Q: The starting design is a 64-residue minibinder against the lipoyl-binding domain of glycine cleavage system H protein from Myxococcus xanthus.

Target: SVVVGVTQHAQESLGDVVYVELPKVGSTVTEGKQFGVIESTKAVSELYSPLTGKVVKVNDGLSDNPSTVNTDPYGAGWIVEIE

Starting binder: LSKYKMLVYIIKGDKTDIYGVDENNKIVRVKSDDIDVDVSLDDDGNIVVETDEDGIVLWIRFLN

Co-folded model of the target and the binder:
Amino acid sequence: SVVVGVTQHAQESLGDVVYVELPKVGSTVTEGKQFGVIESTKAVSELYSPLTGKVVKVNDGLSDNPSTVNTDPYGAGWIVEIE
Amino acid sequence: LSKYKMLVYIIKGDKTDIYGVDENNKIVRVKSDDIDVDVSLDDDGNIVVETDEDGIVLWIRFLN
């Protein structure tokens, strides 16, 4: 399986993240298709999947602490796990 | 794919650039649709992306 997140560049471009919409565990994401949404103080940005697979885990911590995407994008700010 | 510990995806419209980070922290361009982007690592090992493009640049980490 793989873990997917946003880069430092992405979190800087987004600005302060206030909401993350994630797919449901067990659903299928498709390469090039929208699988989620990140809403920031600057804009709403669609997340497009880099690959096709089944969502096996989502970062539920982003519901309460969406700013984790800004503060730790490569660690605690991860988005989904896909197999 | 397994030879990279991380992939960086840059998607703009129907174009996709992919960069791999190997176990020695070397950047390898895996695929290019000619998006105007530079990808490197800083001294702390963090991905640095330089581009004029708006959008969400993703990373992928393989679990073994």
């Amino acid at each position: 399986s793989v873990v997917v997140g946003v880069t430092q560049h992405a979190q800087e471009s987004l600005g302060d993240v206030v909401y993350v919409e994630l797919p449901k565990v067990g659903s299928t994401v498709t390469e090039g298709k929208q699988f989620g949404v990140i809403e920031s103080t600057k804009a709403v940005s669609e997340l497009y999947s880099p690959l096709t697979g089944k969502v096996v885990k989502v970062n539920d911590g982003l519901s309460d602490n969406p700013s984790t995407v800004n503060t730790d994008p490569y660690g605690a700010g991860w988005i989904v796990e896909i197999e | 794919l397994s030879k990279y510990k991380m992939l960086v995806y840059i998607i703009k419209g129907d174009k996709t650039d992919i960069y791999g980070v190997d176990e020695n922290n070397k950047i390898v361009r895996v695929k290019s649709d000619d998006i105007d982007v530079d990808v490197s690592l800083d001294d702390d090992g963090n991905i640095v992306v330089e581009t004029d493009e708006d959008g969400i640049v993703l990373w992928i980490r393989f679990l073994n």

How does the binder sit?

A: Its sixth strand pairs with a target strand, with backbone hydrogen bonds joining binder V57, W59, R61 and L63 to target T7, G5, V3 and S1, respectively. Alongside, binder N46 and I47 rest against target Y74, while binder V49 and T51 meet H9 in a target helix. All structures and outcomes here are computed predictions, with no experiment behind them.

Q: What does V57F do to the starting binder?

A: It is predicted to improve binding greatly, and this design becomes the running best. Position 57 lies in the loop before the sixth strand. Both residues hydrogen-bond to target T7 through the backbone, but valine leans on T7 whereas phenylalanine reaches target H9. The backbone of binder E53 also gains a hydrogen bond to H9. A nonpolar ring plausibly suits the flat face of that histidine.

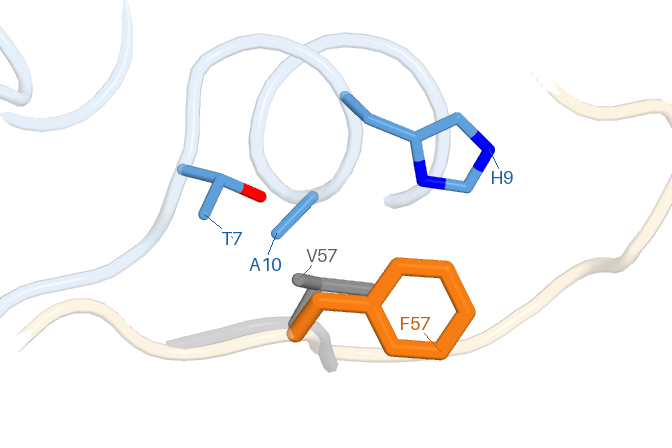
Binder V57F, with the old side chain in gray, the new one in orange, and target T7, H9 and A10 in blue. The close-ups each come from a single predicted structure, whose polar contacts are dashed; only those that persist from model to model count as bonds in the text.

Q: What about I60D with L63N?

A: The pair is predicted to be very harmful and is dropped. In the sixth strand, binder I60 touches target V2, P50 and L51, and binder L63 touches target S1, V3 and E81. The variant has no reliable bound arrangement. Polar groups probably fit poorly on this largely nonpolar surface, though neither replacement can be blamed alone.

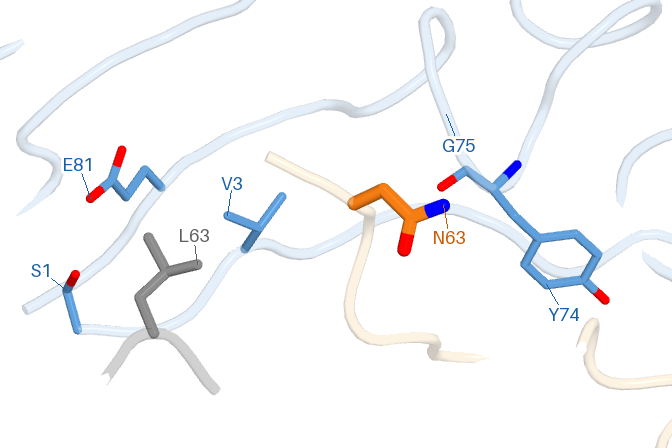
L63N, with the variant laid onto the earlier design's pose, near target S1, V3 and E81.

Q: And W59G?

A: It is predicted to impair binding severely. Binder W59, in the sixth strand, lies against target V3 through T7 as well as P73, Y74 and W78. With glycine, the binder cannot be placed with confidence, likely because the packing disappears and the strand becomes more flexible. W59 stays.

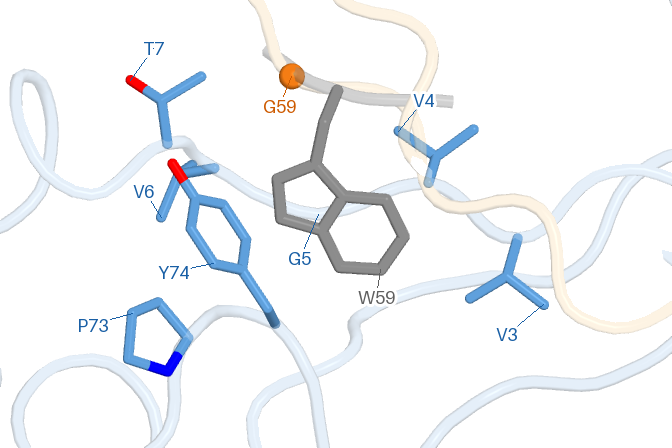
W59G beside target V3 through T7, P73 and Y74.

Q: What comes of combining T51A and F57R?

A: This combination is predicted to be highly deleterious and is not kept. Both original loop residues lie against target H9, and without them the binder's position is unresolved. Shortening one side chain and putting a flexible charge on the other may leave that histidine poorly supported, although their separate effects are unknown.

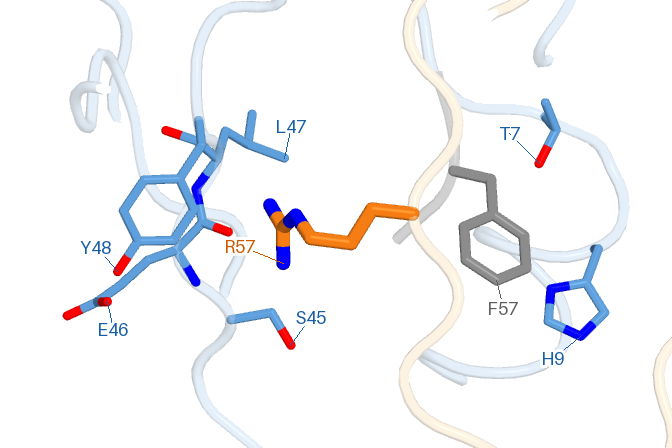
F57R, with the variant laid onto the earlier design's pose, near target T7, H9 and S45 through Y48.

Q: How does the design with L58F and L63Y fare?

A: It is predicted to be deleterious, so both sixth-strand leucines remain. Binder F58 adds target V4 and F35 to leucine's contacts with V6 and P50. Binder Y63 keeps the backbone bond to target S1, but packs only against V3, giving up S1 and E81. Binder I56 also leaves target S45. The replacements cannot be separated, but the added contacts bring no net gain.

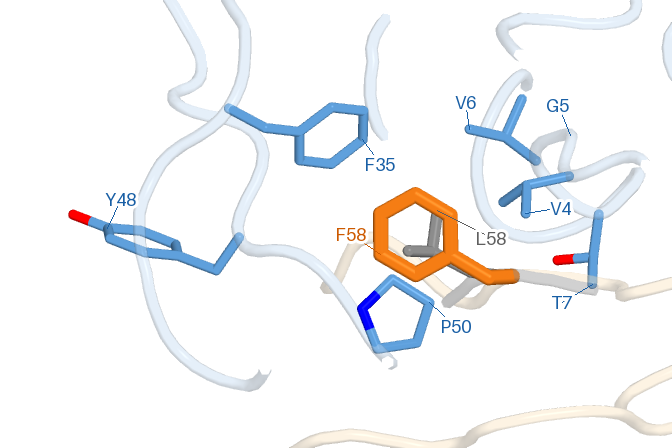
L58F among target V4, V6, F35 and P50.

Q: What happens with V49S?

A: This replacement is predicted to be harmful and is left out. Binder V49, on the fifth strand, fits against target T7 and H9. Serine only grazes H9, and binder T51 loses its contact with that histidine too. A branched, nonpolar side chain seems to support this patch better than a small polar one.

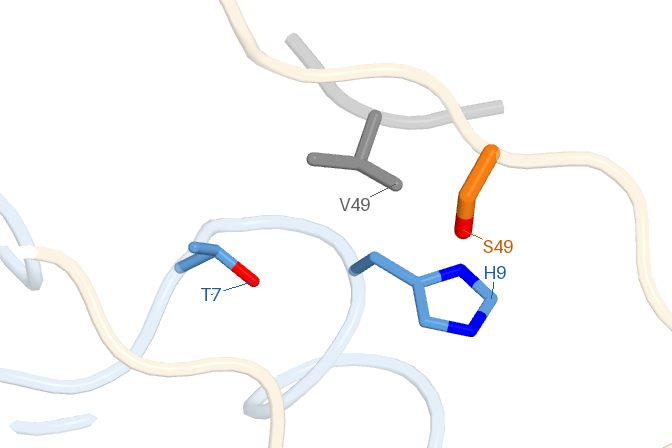
V49S next to target T7 and H9.

Q: What is the prediction for W59L?

A: It is predicted to be strongly deleterious, leaving the running best unchanged. No dependable complex emerges. Leucine is hydrophobic, but presumably lacks the reach and flat surface with which an aromatic ring spans the target's strand and its P73 and Y74 loop. Its side chain also cannot hydrogen-bond to the backbone of P73.

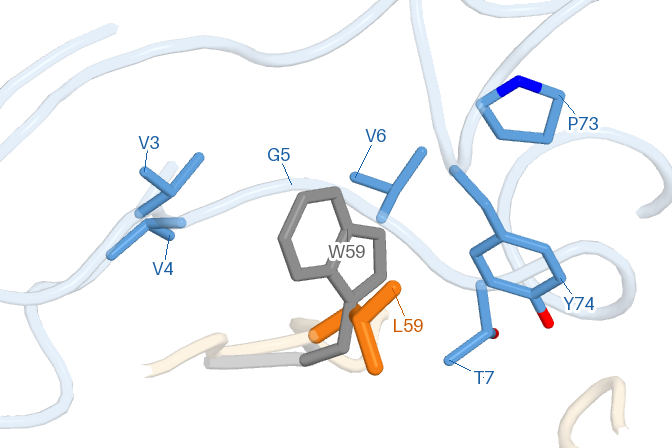
W59L with target V3 through T7, P73 and Y74.

Q: And W59Y together with R61L?

A: Together they are predicted to impair binding greatly, and the design is set aside. Besides changing the ring at 59, it removes the sixth-strand arginine that pairs with target V3 and hydrogen-bonds to the backbone of target Y74. Leucine's side chain cannot make the latter bond. That may matter, but the variant's placement is uncertain and neither replacement is isolated.

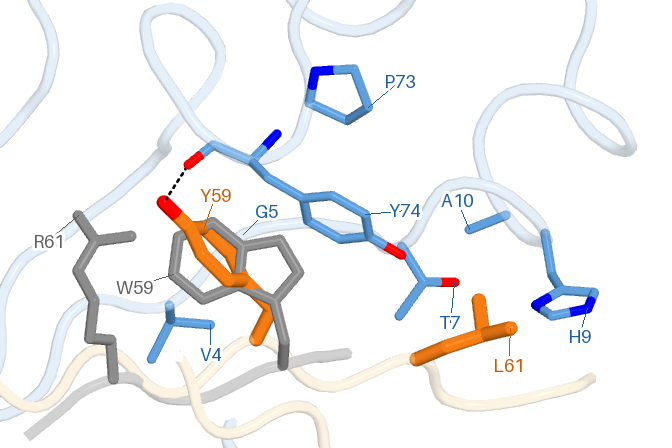
W59Y and R61L, shown with target G5, T7, P73 and Y74.

Q: What does F57H do?

A: Histidine here is predicted to be harmful, so phenylalanine stays in the loop. Binder H57 preserves the backbone bonds to target T7, still touches H9 and adds packing against T7. The contacts alone do not explain the decline, though a smaller, more polar ring may be a poorer partner for H9.

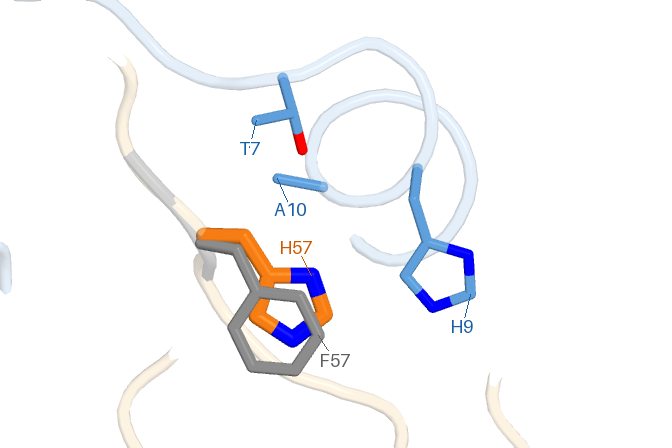
F57H beside target T7, H9 and A10.

Q: How about T51Q?

A: It is predicted to impair binding markedly and is discarded. In the loop, threonine rests against target H9, whereas glutamine makes a backbone hydrogen bond to it instead. Binder E53 loses its own bond to H9, while binder Y9 gains one to the backbone of target P50. The longer side chain may disturb how the loop fits around the histidine.

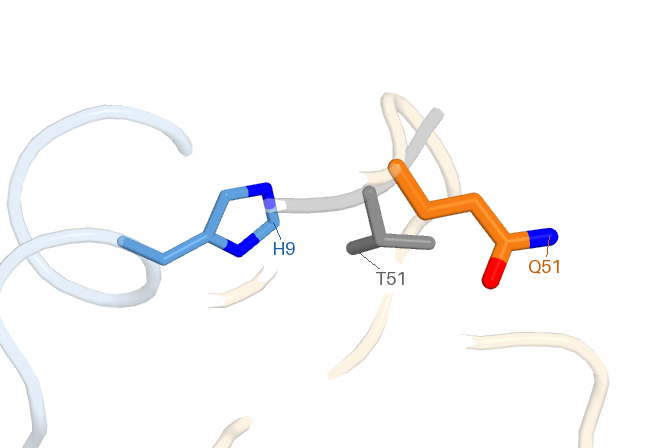
T51Q next to target H9.

Q: What follows from I47P?

A: Proline is predicted to be highly beneficial, and it joins F57 in the running best. At this fifth-strand position, both residues lie against target Y74 and hydrogen-bond to it through the backbone. The differences appear elsewhere: binder V49 gains a backbone hydrogen bond to target Q8, and binder I60 trades target P50 for V4. Proline restricts the backbone, so it may hold this stretch in a favorable shape.

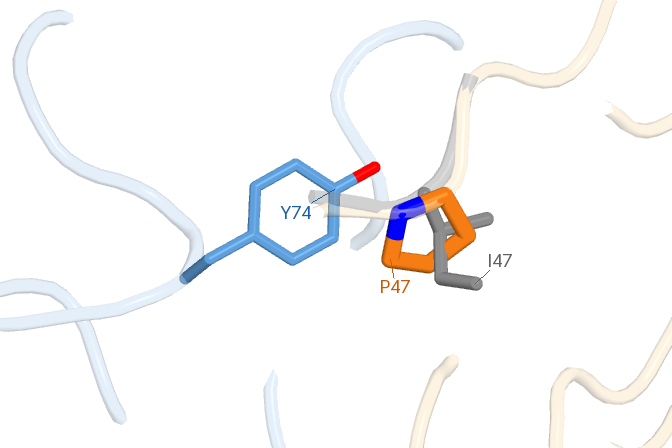
I47P against target Y74.

Q: And F57Q with L63R?

A: The two are predicted to be deleterious, and neither is carried forward. In the loop, binder Q57 touches target T7 and H9 and hydrogen-bonds to both, as well as to the backbone of A10. On the sixth strand, binder R63 keeps target S1 and V3 but loses leucine's contact with E81, despite the opposite charges. Binder V49 also loses target T7, Q8 and H9. The new polar bonds apparently do not make up for what is given up.

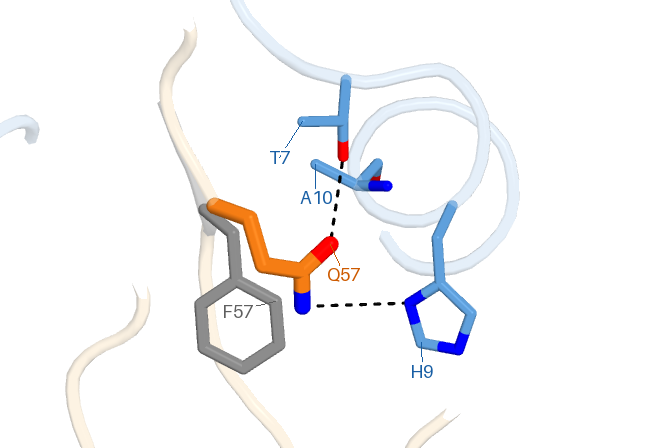
F57Q with target T7, H9 and A10.

Q: What if V8H accompanies T51Q?

A: That design is predicted to impair binding severely, and the running best stands. Binder V8, in the first strand, only brushes target T7, while T51 sits against target H9. No trustworthy placement is found for the variant. T51Q is already very unfavorable alone in an earlier design and could account for this, leaving the effect of V8H unknown.

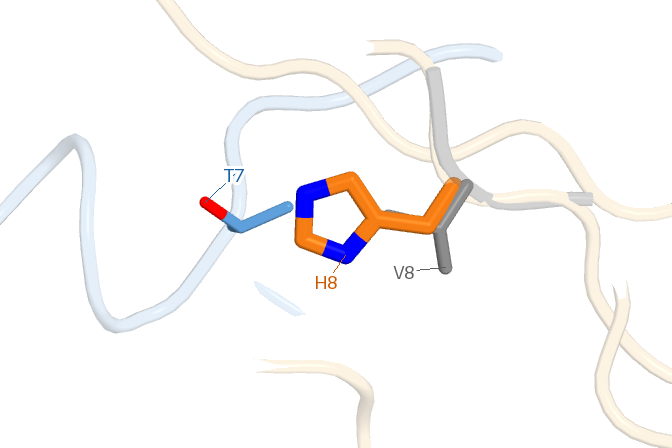
V8H near target T7.

Q: How do P47L and I60A fare?

A: They are predicted to be very harmful, so P47 and I60 remain. Binder L47 keeps the contacts with target Y74, but the bond from binder V49 to target Q8 disappears. On the sixth strand, alanine hardly reaches target V2 and V4, which isoleucine covers. Both a looser backbone and lost nonpolar packing could contribute.

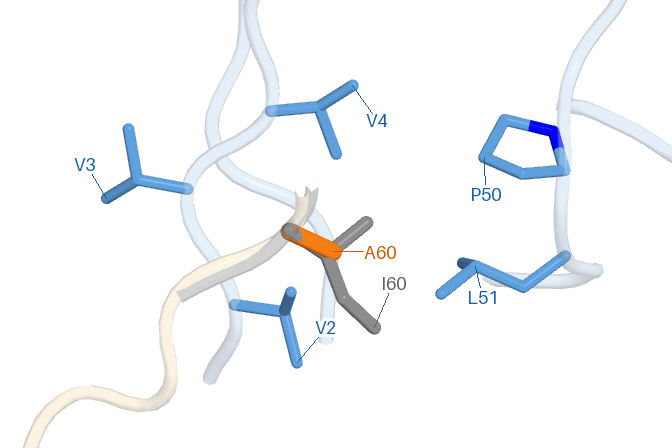
I60A among target V2, V4, P50 and L51.

Q: What does F57V do with proline at 47?

A: Returning to valine is predicted to be strongly deleterious, and F57 is retained. The backbone bonds to target T7 persist, but the side chain withdraws from H9 to T7. Binder E53 loses its bond to target H9, and binder V49 loses target T7 and Q8. The phenyl ring seems to help seat its neighbors too.

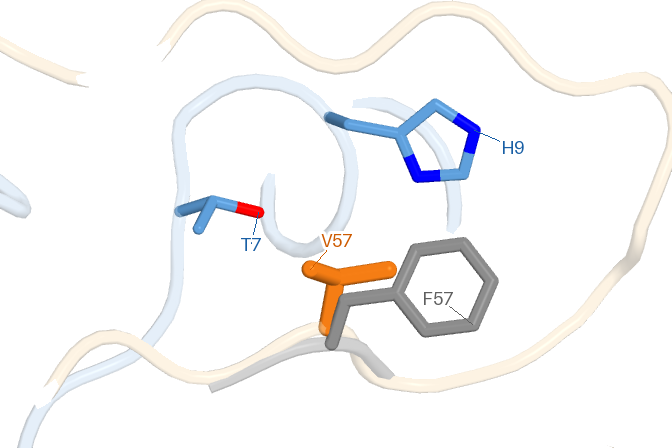
F57V beside target T7 and H9.

Q: What about P47Y with F57L?

A: This pair is predicted to impair binding greatly and is dropped. It changes both the fifth-strand proline against target Y74 and the loop ring against target H9, and the resulting complex is too uncertain to read. Losing proline's constraint or phenylalanine's flat face may be responsible, as may tyrosine's bulk.

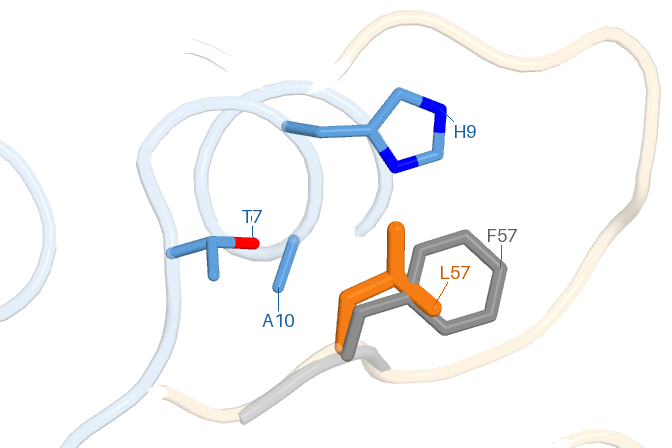
F57L near target T7, H9 and A10.

Q: And N46D with W59Y?

A: They are predicted to improve binding, and both enter the running best. On the fifth strand, aspartate touches target Y74 just as asparagine does. Binder Y59 keeps the backbone pairing with target G5, the packing against G5 through T7, P73 and Y74, and the bond to the P73 backbone. It gives up V3, V4, W78 and the bond to V6. Meanwhile binder L58 gains target F35, and binder I60 trades target V4 for L51. Neither replacement can take the credit alone, but tyrosine is evidently acceptable in this setting, which casts suspicion on R61L in the earlier pairing.

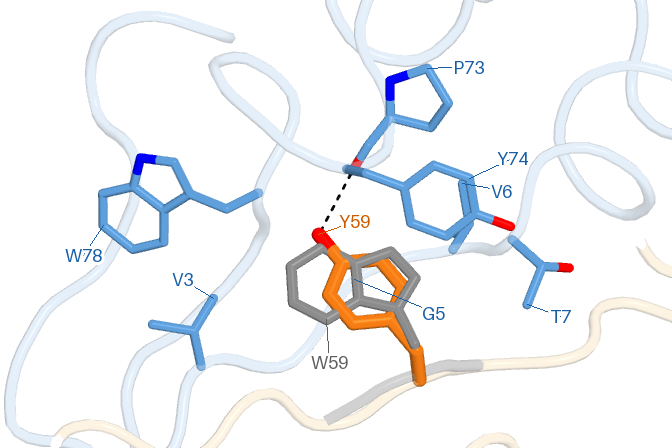
W59Y among target G5, V6, T7, P73, Y74 and W78.

Q: What does F57V do alongside D46 and Y59?

A: It is again predicted to be very harmful and is not adopted. Valine in this loop contacts target T7 rather than H9. Binder V49 loses target T7 and Q8, and binder L58 loses target F35, although I60 gains target P50. The preference for phenylalanine holds with either ring at 59.

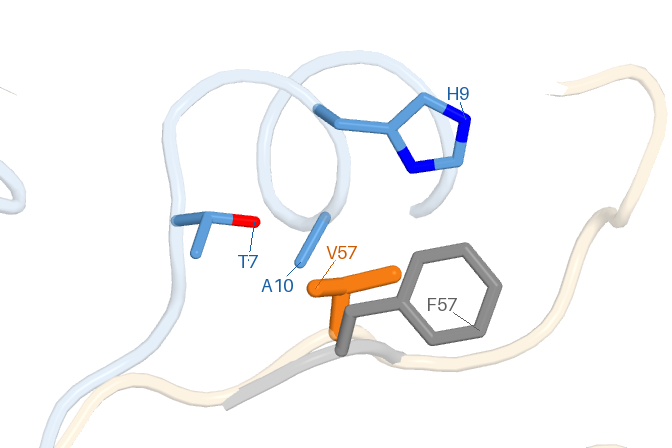
F57V with target T7, H9 and A10.

Q: Which design is best overall?

A: The one carrying N46D, I47P, V57F and W59Y. Together these are predicted to improve binding greatly over the start, and the interface is modelled with confidence.

Final binder: LSKYKMLVYIIKGDKTDIYGVDENNKIVRVKSDDIDVDVSLDDDGDPVVETDEDGIFLYIRFLN

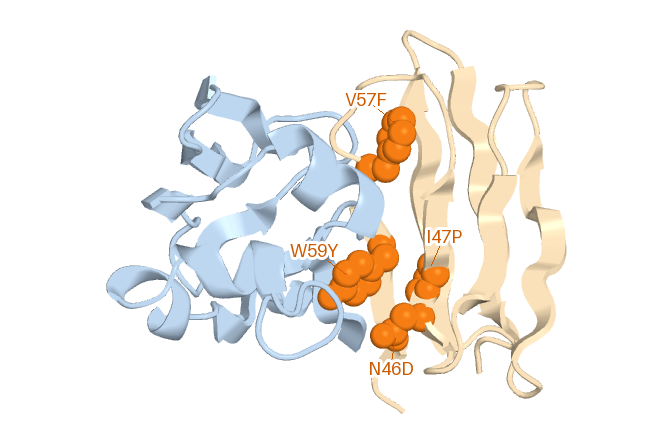
The whole final complex, with the target in pale blue, the binder in pale orange, and side chains that differ from the start as orange spheres.

Q: What does this target want from a binder?

A: The predictions favor backbone pairing from binder positions 57, 59, 61 and 63 to target T7, G5, V3 and S1. At 59 they favor an aromatic side chain able to hydrogen-bond to target P73, either tryptophan or, alongside D46, tyrosine. Around target H9 they prefer binder F57, V49 and a compact T51, with binder P47 against target Y74. Keeping nonpolar L58, I60 and L63, and R61 for its bond to target Y74, also looks favorable, though that evidence comes from paired replacements.

They disfavor glycine or leucine at 59, valine or histidine at 57, serine at 49, glutamine at 51 and, less certainly, small or polar side chains at 60 and 63. Extra contacts alone do not ensure better predicted binding.